Q: A glutamate beside a patch of greasy side chains marks the site on this target, a Flavobacterium DUF1016 N-terminal domain-containing protein.

Target: MEIQGGNNYLQAVQQIKTAILRSRYEAAALANKELLKLYFGIGQYVSFHSRNKNWGKGAIDSISSLLQQELHGLRGFSATNIKNMRLFYEGWEFMQPFLIDEKEPLFYFSEEELSRQLPTAELNNLNRQLVTGDLNDDFVIRQLPTDELQNEFLGLFLKNGFTHHIAILNNTENIEERIFYIQKTATEFWNNTTLKHPIARICNPCPQTKEKKQL

Starting minibinder: MKMSKEEREAFMRELEKDIAELRRLLASGELTREERFEFYRIFGRAMLVWVKLGEKEELRELREMYRIFKRIQ

Backbone model:
């Protein structure tokens, strides 16, 4: 309890400031989450059509130009960035169960492509049975450590911007490195949110300076 | 806090369960769409647990299973 006869305006300002910052953070996080899901879905679509030779050479360039004609002021859909969306999907393919909503898919495929449609509904039935089985175990009933690990990782994944994901993918060759860098952003973000080392530094591989000791 | 011996053993058991399930899925030779999604889900979980443990033998096995999975698609 504060001993000072504090200024009530300062306490009110602190509470209001906290609410404003929390609200801005949540809005930004929600916007980033939706952007990543959009780019993952576009990446899946582009990967399917470009890799299976459904599209001719220069198709992504043409799609980029036509999108910008159709949606005036559209940003972030250069041919290069559309190729990055493909890389994002291809580099994180195993995240499909968490990034694609079976009930509201962004893209529908032809009947011929139904085998490539997301079978999440049937996986949800399997998951329901697994949850029921957990109720019979003598272990911790509330949650399994791996469930917490997955939720924590997904949260970190969705807090990283698209540019950070692309930087990781371009500078790693295997999945464990990519996971490591995503998890490291939690540590570096925590250590640098009020310090001099922004998150963008984490995505630049191989900083030349040795890690400083904890402050 | 350091991972206790008991915590490490618990993560090892979960990793072994995930690896066994991944092997079972691959044993069919060709996977249905549902089995592909289940493989992705379990594989992702196993890799997250592996990062906690750092055991080289299990990583080698996970990589090999993923390589096989990608080839049979």
């Amino acid at each position: 309890m504060e001993i000072q006869g504090g200024n009530n305006y300062l306490q009110a300002v602190q509470q209001i400031k906290t609410a404003i910052l929390r609200s801005r953070y949540e809005a930004a996080a929600l916007a980033n989450k939706e952007l990543l899901k959009l780019y993952f879905g576009i990446g899946q679509y582009v990967s399917f059509h470009s890799r299976n030779k459904n599209w001719g050479k220069g198709a992504i360039d043409s799609i980029s130009s036509l999108l910008q004609q159709e949606l005036h002021g559209l940003r972030g859909f250069s041919a290069t960035n559309i190729k990055n969306m493909r890389l994002f999907y291809e580099g994180w393919e195993f995240m499909q169960p968490f990034l694609i909503d079976e009930k509201e898919p962004l893209f529908y495929f032809s009947e011929e492509e139904l085998s490539r449609q997301l079978p999440t509904a049937e996986l949800n039935n399997l998951n329901r049975q697994l949850v029921t089985g957990d109720l019979n175990d003598d272990f911790v009933i509330r949650q399994l450590p791996t469930d917490e690990l997955q939720n924590e990782f997904l949260g970190l994944f969705l807090k990283n911007g698209f540019t950070h994901h692309i930087a990781i993918l371009n500078n790693t060759e295997n999945i464990e490195e990519r996971i490591f860098y995503i998890q490291k952003t939690a540590t570096e973000f925590w250590n640098n949110t009020t310090l001099k080392h922004p998150i963008a530094r984490i995505c630049n591989p191989c900083p030349q300076t040795k890690e400083k000791k904890q402050l | 806090m350091k991972m206790s011996k008991e915590e490490r053993e618990a993560f090892m058991r979960e990793l072994e369960k995930d690896i066994a399930e991944l092997r079972r899925l691959l044993a069919s030779g060709e996977l249905t769409r549902e089995e592909r999604f289940e493989f992705y889900r379990i594989f992702g979980r196993a890799m997250l647990v592996w990062v906690k443990l750092g055991e080289k033998e299990e990583l080698r096995e996970l990589r090999e299973m993923y390589r096989i999975f990608k080839r049979i698609q």

What is the evidence here?

A: Every structure and binding effect is calculated, and none is measured. Each mutant is compared with the parent, the best design so far.

Q: The binder's Glu34 lies near the target's Glu122, Tyr40 against Glu93, Phe94 and Pro97, and Arg45 against Thr146 and Gln150. Which way does E34Q/Y40S/R45F move predicted binding?

A: Sharply downward. Gln34 grazes the target's Arg116, Ser40 trades Glu93 for Gln96, and Phe45 loses Gln150. No single substitution can be blamed.

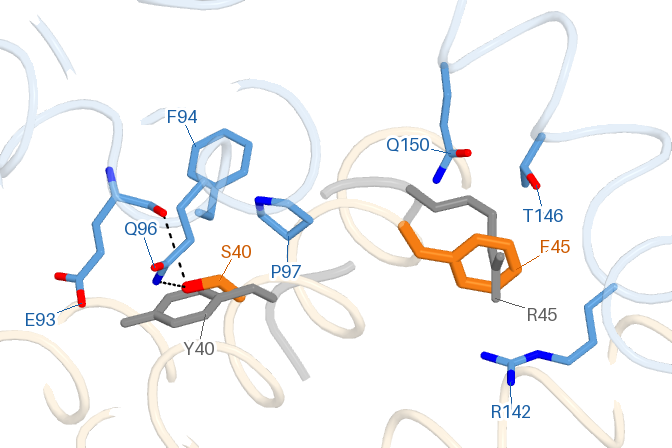
Y40S and R45F near the target's Phe94, Gln96 and Thr146, with old side chains gray, new ones orange and target residues blue. Here and below, any dashes link polar atoms that lie close in one sampled model; a bond that most other predictions lack is treated as absent in the text.

Q: Will R45E alone, at that contact with the target's Thr146 and Gln150, strengthen predicted binding?

A: No, it weakens it greatly. No reliable pose emerges, so charge reversal is only a suspected cause.

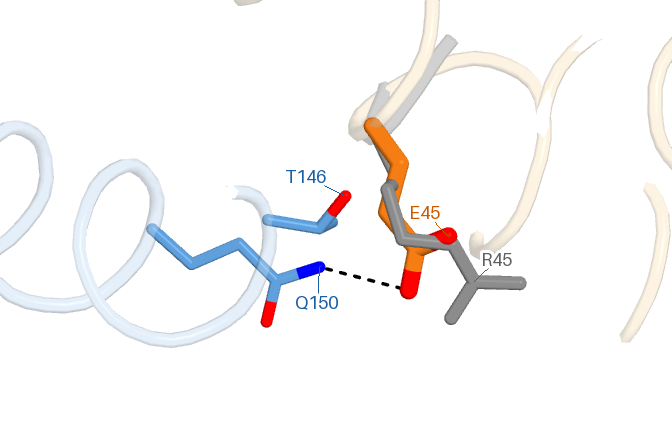
R45E with the target's Thr146 and Gln150.

Q: The binder's Glu14 touches the target's Thr146; Phe37 touches Gln96, Pro97, Leu118 and Leu123; and Phe43 touches Phe94 and Ile175. Before I order E14M/F37W/F43Y, is it expected to hurt binding?

A: No, it is essentially neutral. Met14 and Tyr43 keep the same partners, while Trp37 exchanges the target's leucines for Ile100 and Glu102, perhaps an even trade.

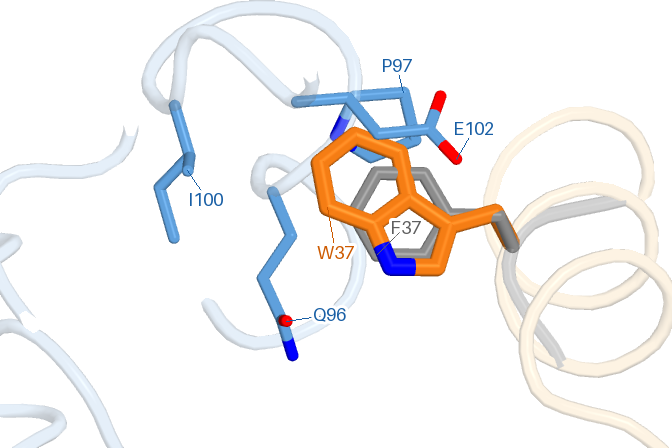
F37W by the target's Pro97, Ile100 and Glu102, the old binder overlaid on the new pose.

Q: R45N also alters the contact with the target's Thr146 and Gln150. What is the predicted direction?

A: Downward. Asn45 hydrogen-bonds to Thr146 and touches Leu144 and Gln150, but the binder shifts and loses contacts elsewhere. Arginine's length and positive charge may both suit this spot.

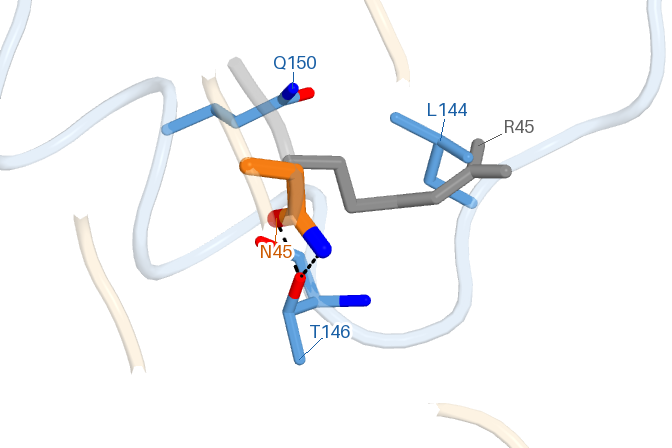
R45N near the target's Leu144, Thr146 and Gln150, the old binder overlaid on the new pose.

Q: Phe11, in the binder's first helix, rests on the target's Pro145. Does F11Y engage more strongly in the model?

A: Yes, and it becomes the parent. Tyr11 meets Thr146 and Leu149. The binder's Tyr40 and Arg41 gain hydrogen bonds, and Arg45 pairs with the target's Asp147, so the benefit may come from reseating the binder.

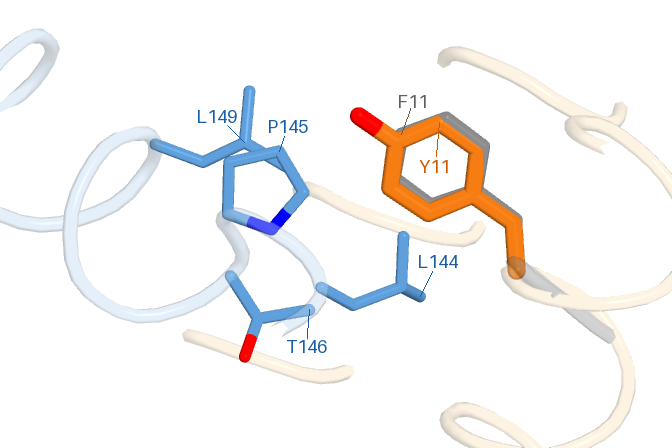
F11Y near the target's Pro145, Thr146 and Leu149, the old binder overlaid on the new pose.

Q: The binder's Ala27 only brushes the target's Leu123. Is A27F predicted to do harm?

A: No, binding stays about level. The ring finds no lasting partner, so its bulk probably goes unused.

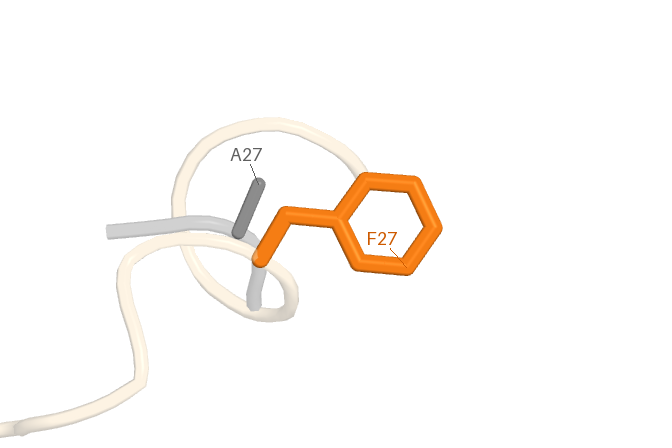
A27F, the old binder overlaid on the new pose, with no target residue near enough to draw.

Q: Arg63, in the binder's third helix, forms a salt bridge with the target's Glu176. Where does R63E send predicted binding?

A: Upward, and it is carried forward. Glu63 touches Ile175 and hydrogen-bonds to the backbone of Ile175 and Glu176. These begin a target helix, where free backbone NH groups welcome a carboxylate. Such capping plausibly outweighs the lost bridge.

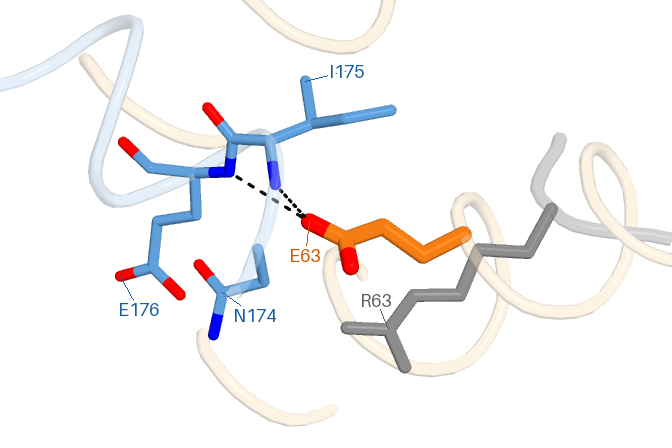
R63E beside the target's Asn174, Ile175 and Glu176.

Q: Arg33, in the binder's second helix, now leans on the target's Leu118. Should R33I tighten binding?

A: No, it is predicted to loosen it. Ile33 touches Gln117 instead, and the binder's Tyr40, Arg45 and Met47 each lose an interaction. The shorter, branched side chain may seat this helix less well.

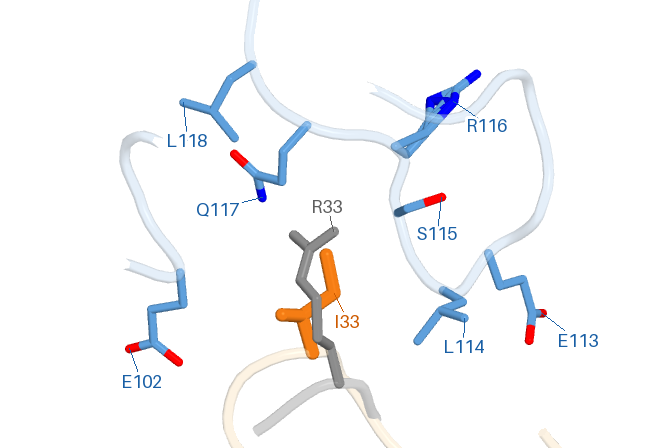
R33I near the target's Gln117 and Leu118.

Q: The binder's Glu14 touches the target's Leu144 and Thr146, Glu63 caps the helix, and Tyr66 lies against Phe94 and Ile175, bonding to Phe94's backbone. Would E14Q/E63K/Y66W hurt?

A: Yes, predicted binding suffers badly. Gln14 keeps only Thr146, Lys63 swaps capping for a salt bridge with Glu176, and Trp66 loses the backbone bond. Those lost bonds are plausible causes, though the effects cannot be separated.

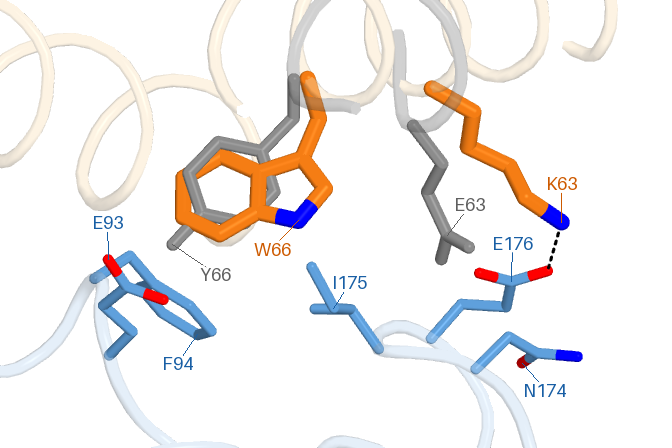
E63K and Y66W near the target's Phe94, Ile175 and Glu176.

Q: What direction is computed for E14I, at the contact with the target's Leu144 and Thr146?

A: Steeply downward. Ile14 keeps only Thr146, and the binder's Arg41 loses its backbone bond to the target's Gln150. Methionine passed here in a combined mutant, so branching may matter more than lost charge.

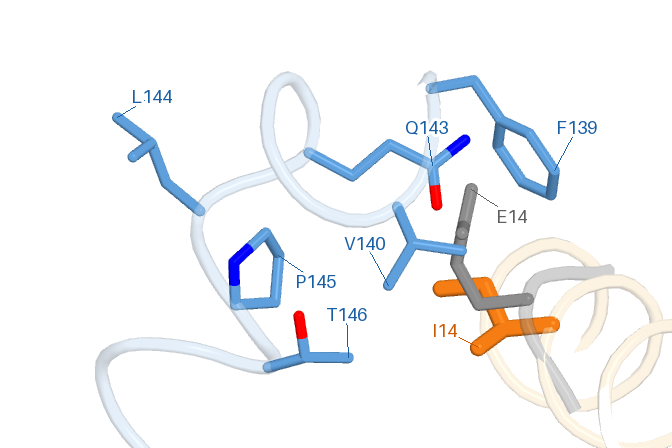
E14I near the target's Leu144, Pro145 and Thr146.

Q: The binder's Tyr40 hydrogen-bonds to the target's Glu93 and lies over Phe94, Gln96 and Pro97. Will Y40K give a stronger predicted grip?

A: No, a much weaker one, although Lys40 pairs with Glu93 and bonds to Gln96. The binder's Phe37, Arg41 and Arg45 all lose interactions, suggesting that this parent relies on the ring to hold its pose.

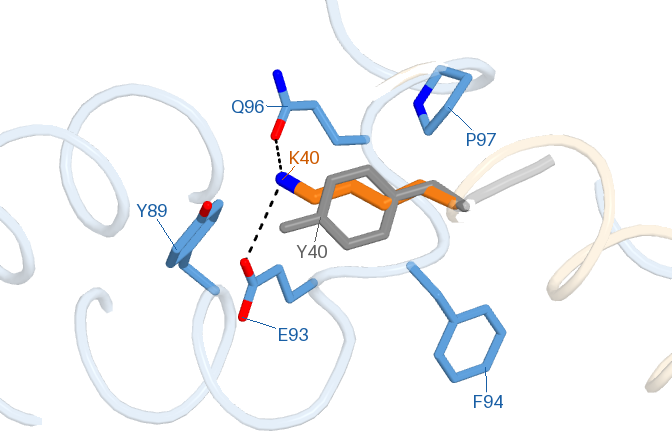
Y40K among the target's Glu93, Phe94, Gln96 and Pro97.

Q: The binder's Phe37 sits on the target's Gln96 and Pro97, Tyr40 is as before, and Trp50 has no stable partner. Is F37R/Y40K/W50A expected to cost binding?

A: No, it helps, and becomes the parent. Arg37 pairs with the target's Glu102 and bonds to the backbone of Pro97 and Ile100. Lys40 again pairs with Glu93, and Ala50 makes no lasting contact. Arg37 may supply an anchor that Y40K alone lacks, but its effect is not separated from that of W50A.

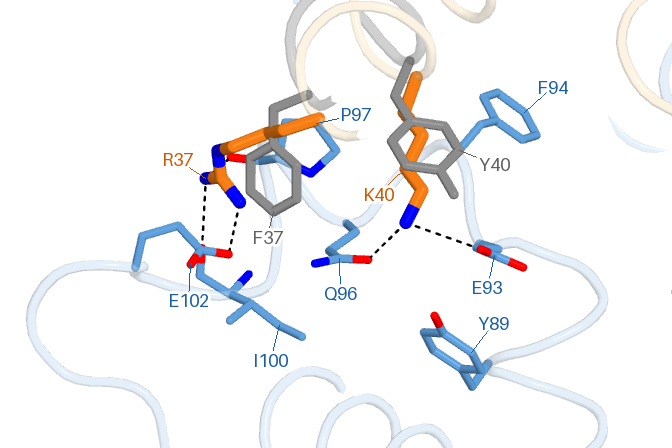
Y40K and F37R near the target's Glu93, Pro97, Ile100 and Glu102.

Q: The binder's Val49 skims the target's Thr146 and Leu149. Which way does the prediction go for V49A?

A: No real change. Ala49 skims the same pair, so this position probably contributes little.

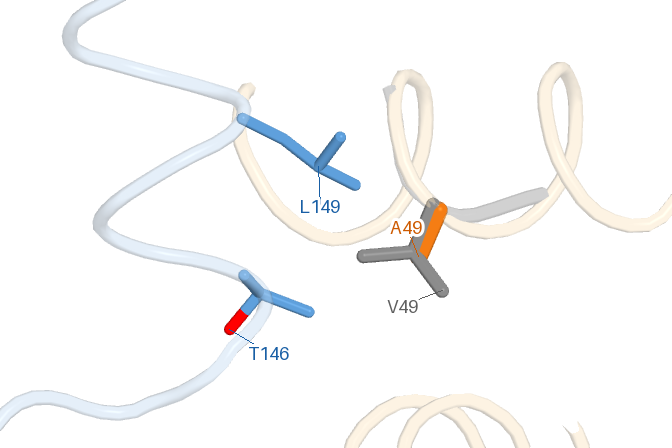
V49A by the target's Thr146 and Leu149, the old binder overlaid on the new pose.

Q: The binder's Phe43 nestles against the target's Phe94 and Ile175. Does F43I bind more strongly in the model?

A: No, far less strongly. Ile43 hardly reaches Phe94, and the binder's Met47 slips off the target's Glu176 and Ile179. Spanning this patch seems to take a ring, consistent with tyrosine keeping both contacts.

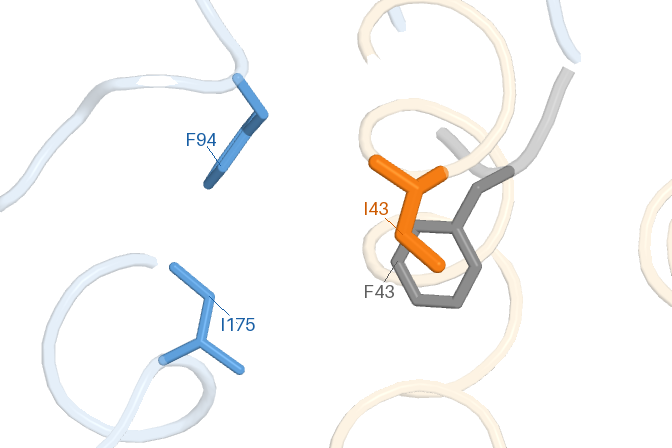
F43I with the target's Phe94 and Ile175.

Q: The binder's Lys40 pairs with the target's Glu93; Leu48 lies against Leu149, Gln150, Phe153 and Ile179; and Gln73 has no regular partner. Is K40Y/L48I/Q73M predicted to hurt?

A: No, it is about neutral, so the parent stays. Tyr40 hydrogen-bonds to Glu93, Ile48 keeps leucine's partners and adds a backbone bond to the target's Gln183, and Met73 grazes Glu93. The binder's Arg37 and Glu63 each lose a backbone bond, so gains and losses may cancel.

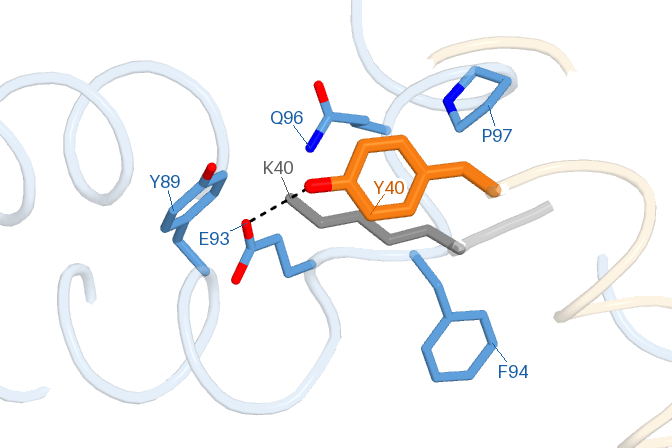
K40Y near the target's Glu93, Phe94, Gln96 and Pro97.

Q: Which design is best overall?

A: The one carrying F11Y/F37R/Y40K/W50A/R63E, with a confidently modelled interface and far better predicted binding than the start.

Final sequence: MKMSKEEREAYMRELEKDIAELRRLLASGELTREERREFKRIFGRAMLVAVKLGEKEELRELEEMYRIFKRIQ

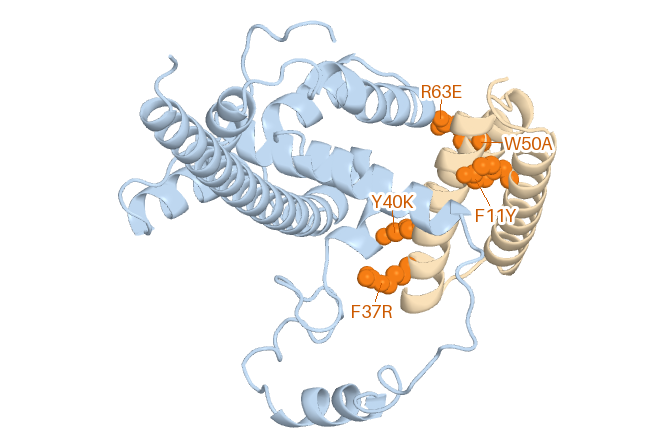
The final complex, target pale blue and binder pale orange, with side chains that differ from the start as orange spheres.

Q: What does this target want from a binder?

A: The predictions favor an aromatic ring at binder position 43 against the target's Phe94 and Ile175, with Tyr66 alongside and hydrophobic side chains at 47 and 48 covering Ile179 and Phe153. They favor glutamate at 63 to cap the target helix, tyrosine at 11 by Pro145 and Thr146, and keeping the binder's Glu14, Arg33 and Arg45.

Arginine at 37 and lysine at 40 suit the target's Glu102 and Glu93, but are favored only as a set with Ala50; tyrosine also serves at 40. The predictions argue against Y40K alone, isoleucine at 14, 33 or 43, and glutamate or asparagine at 45. A new salt bridge does not guarantee better predicted binding when contacts elsewhere give way.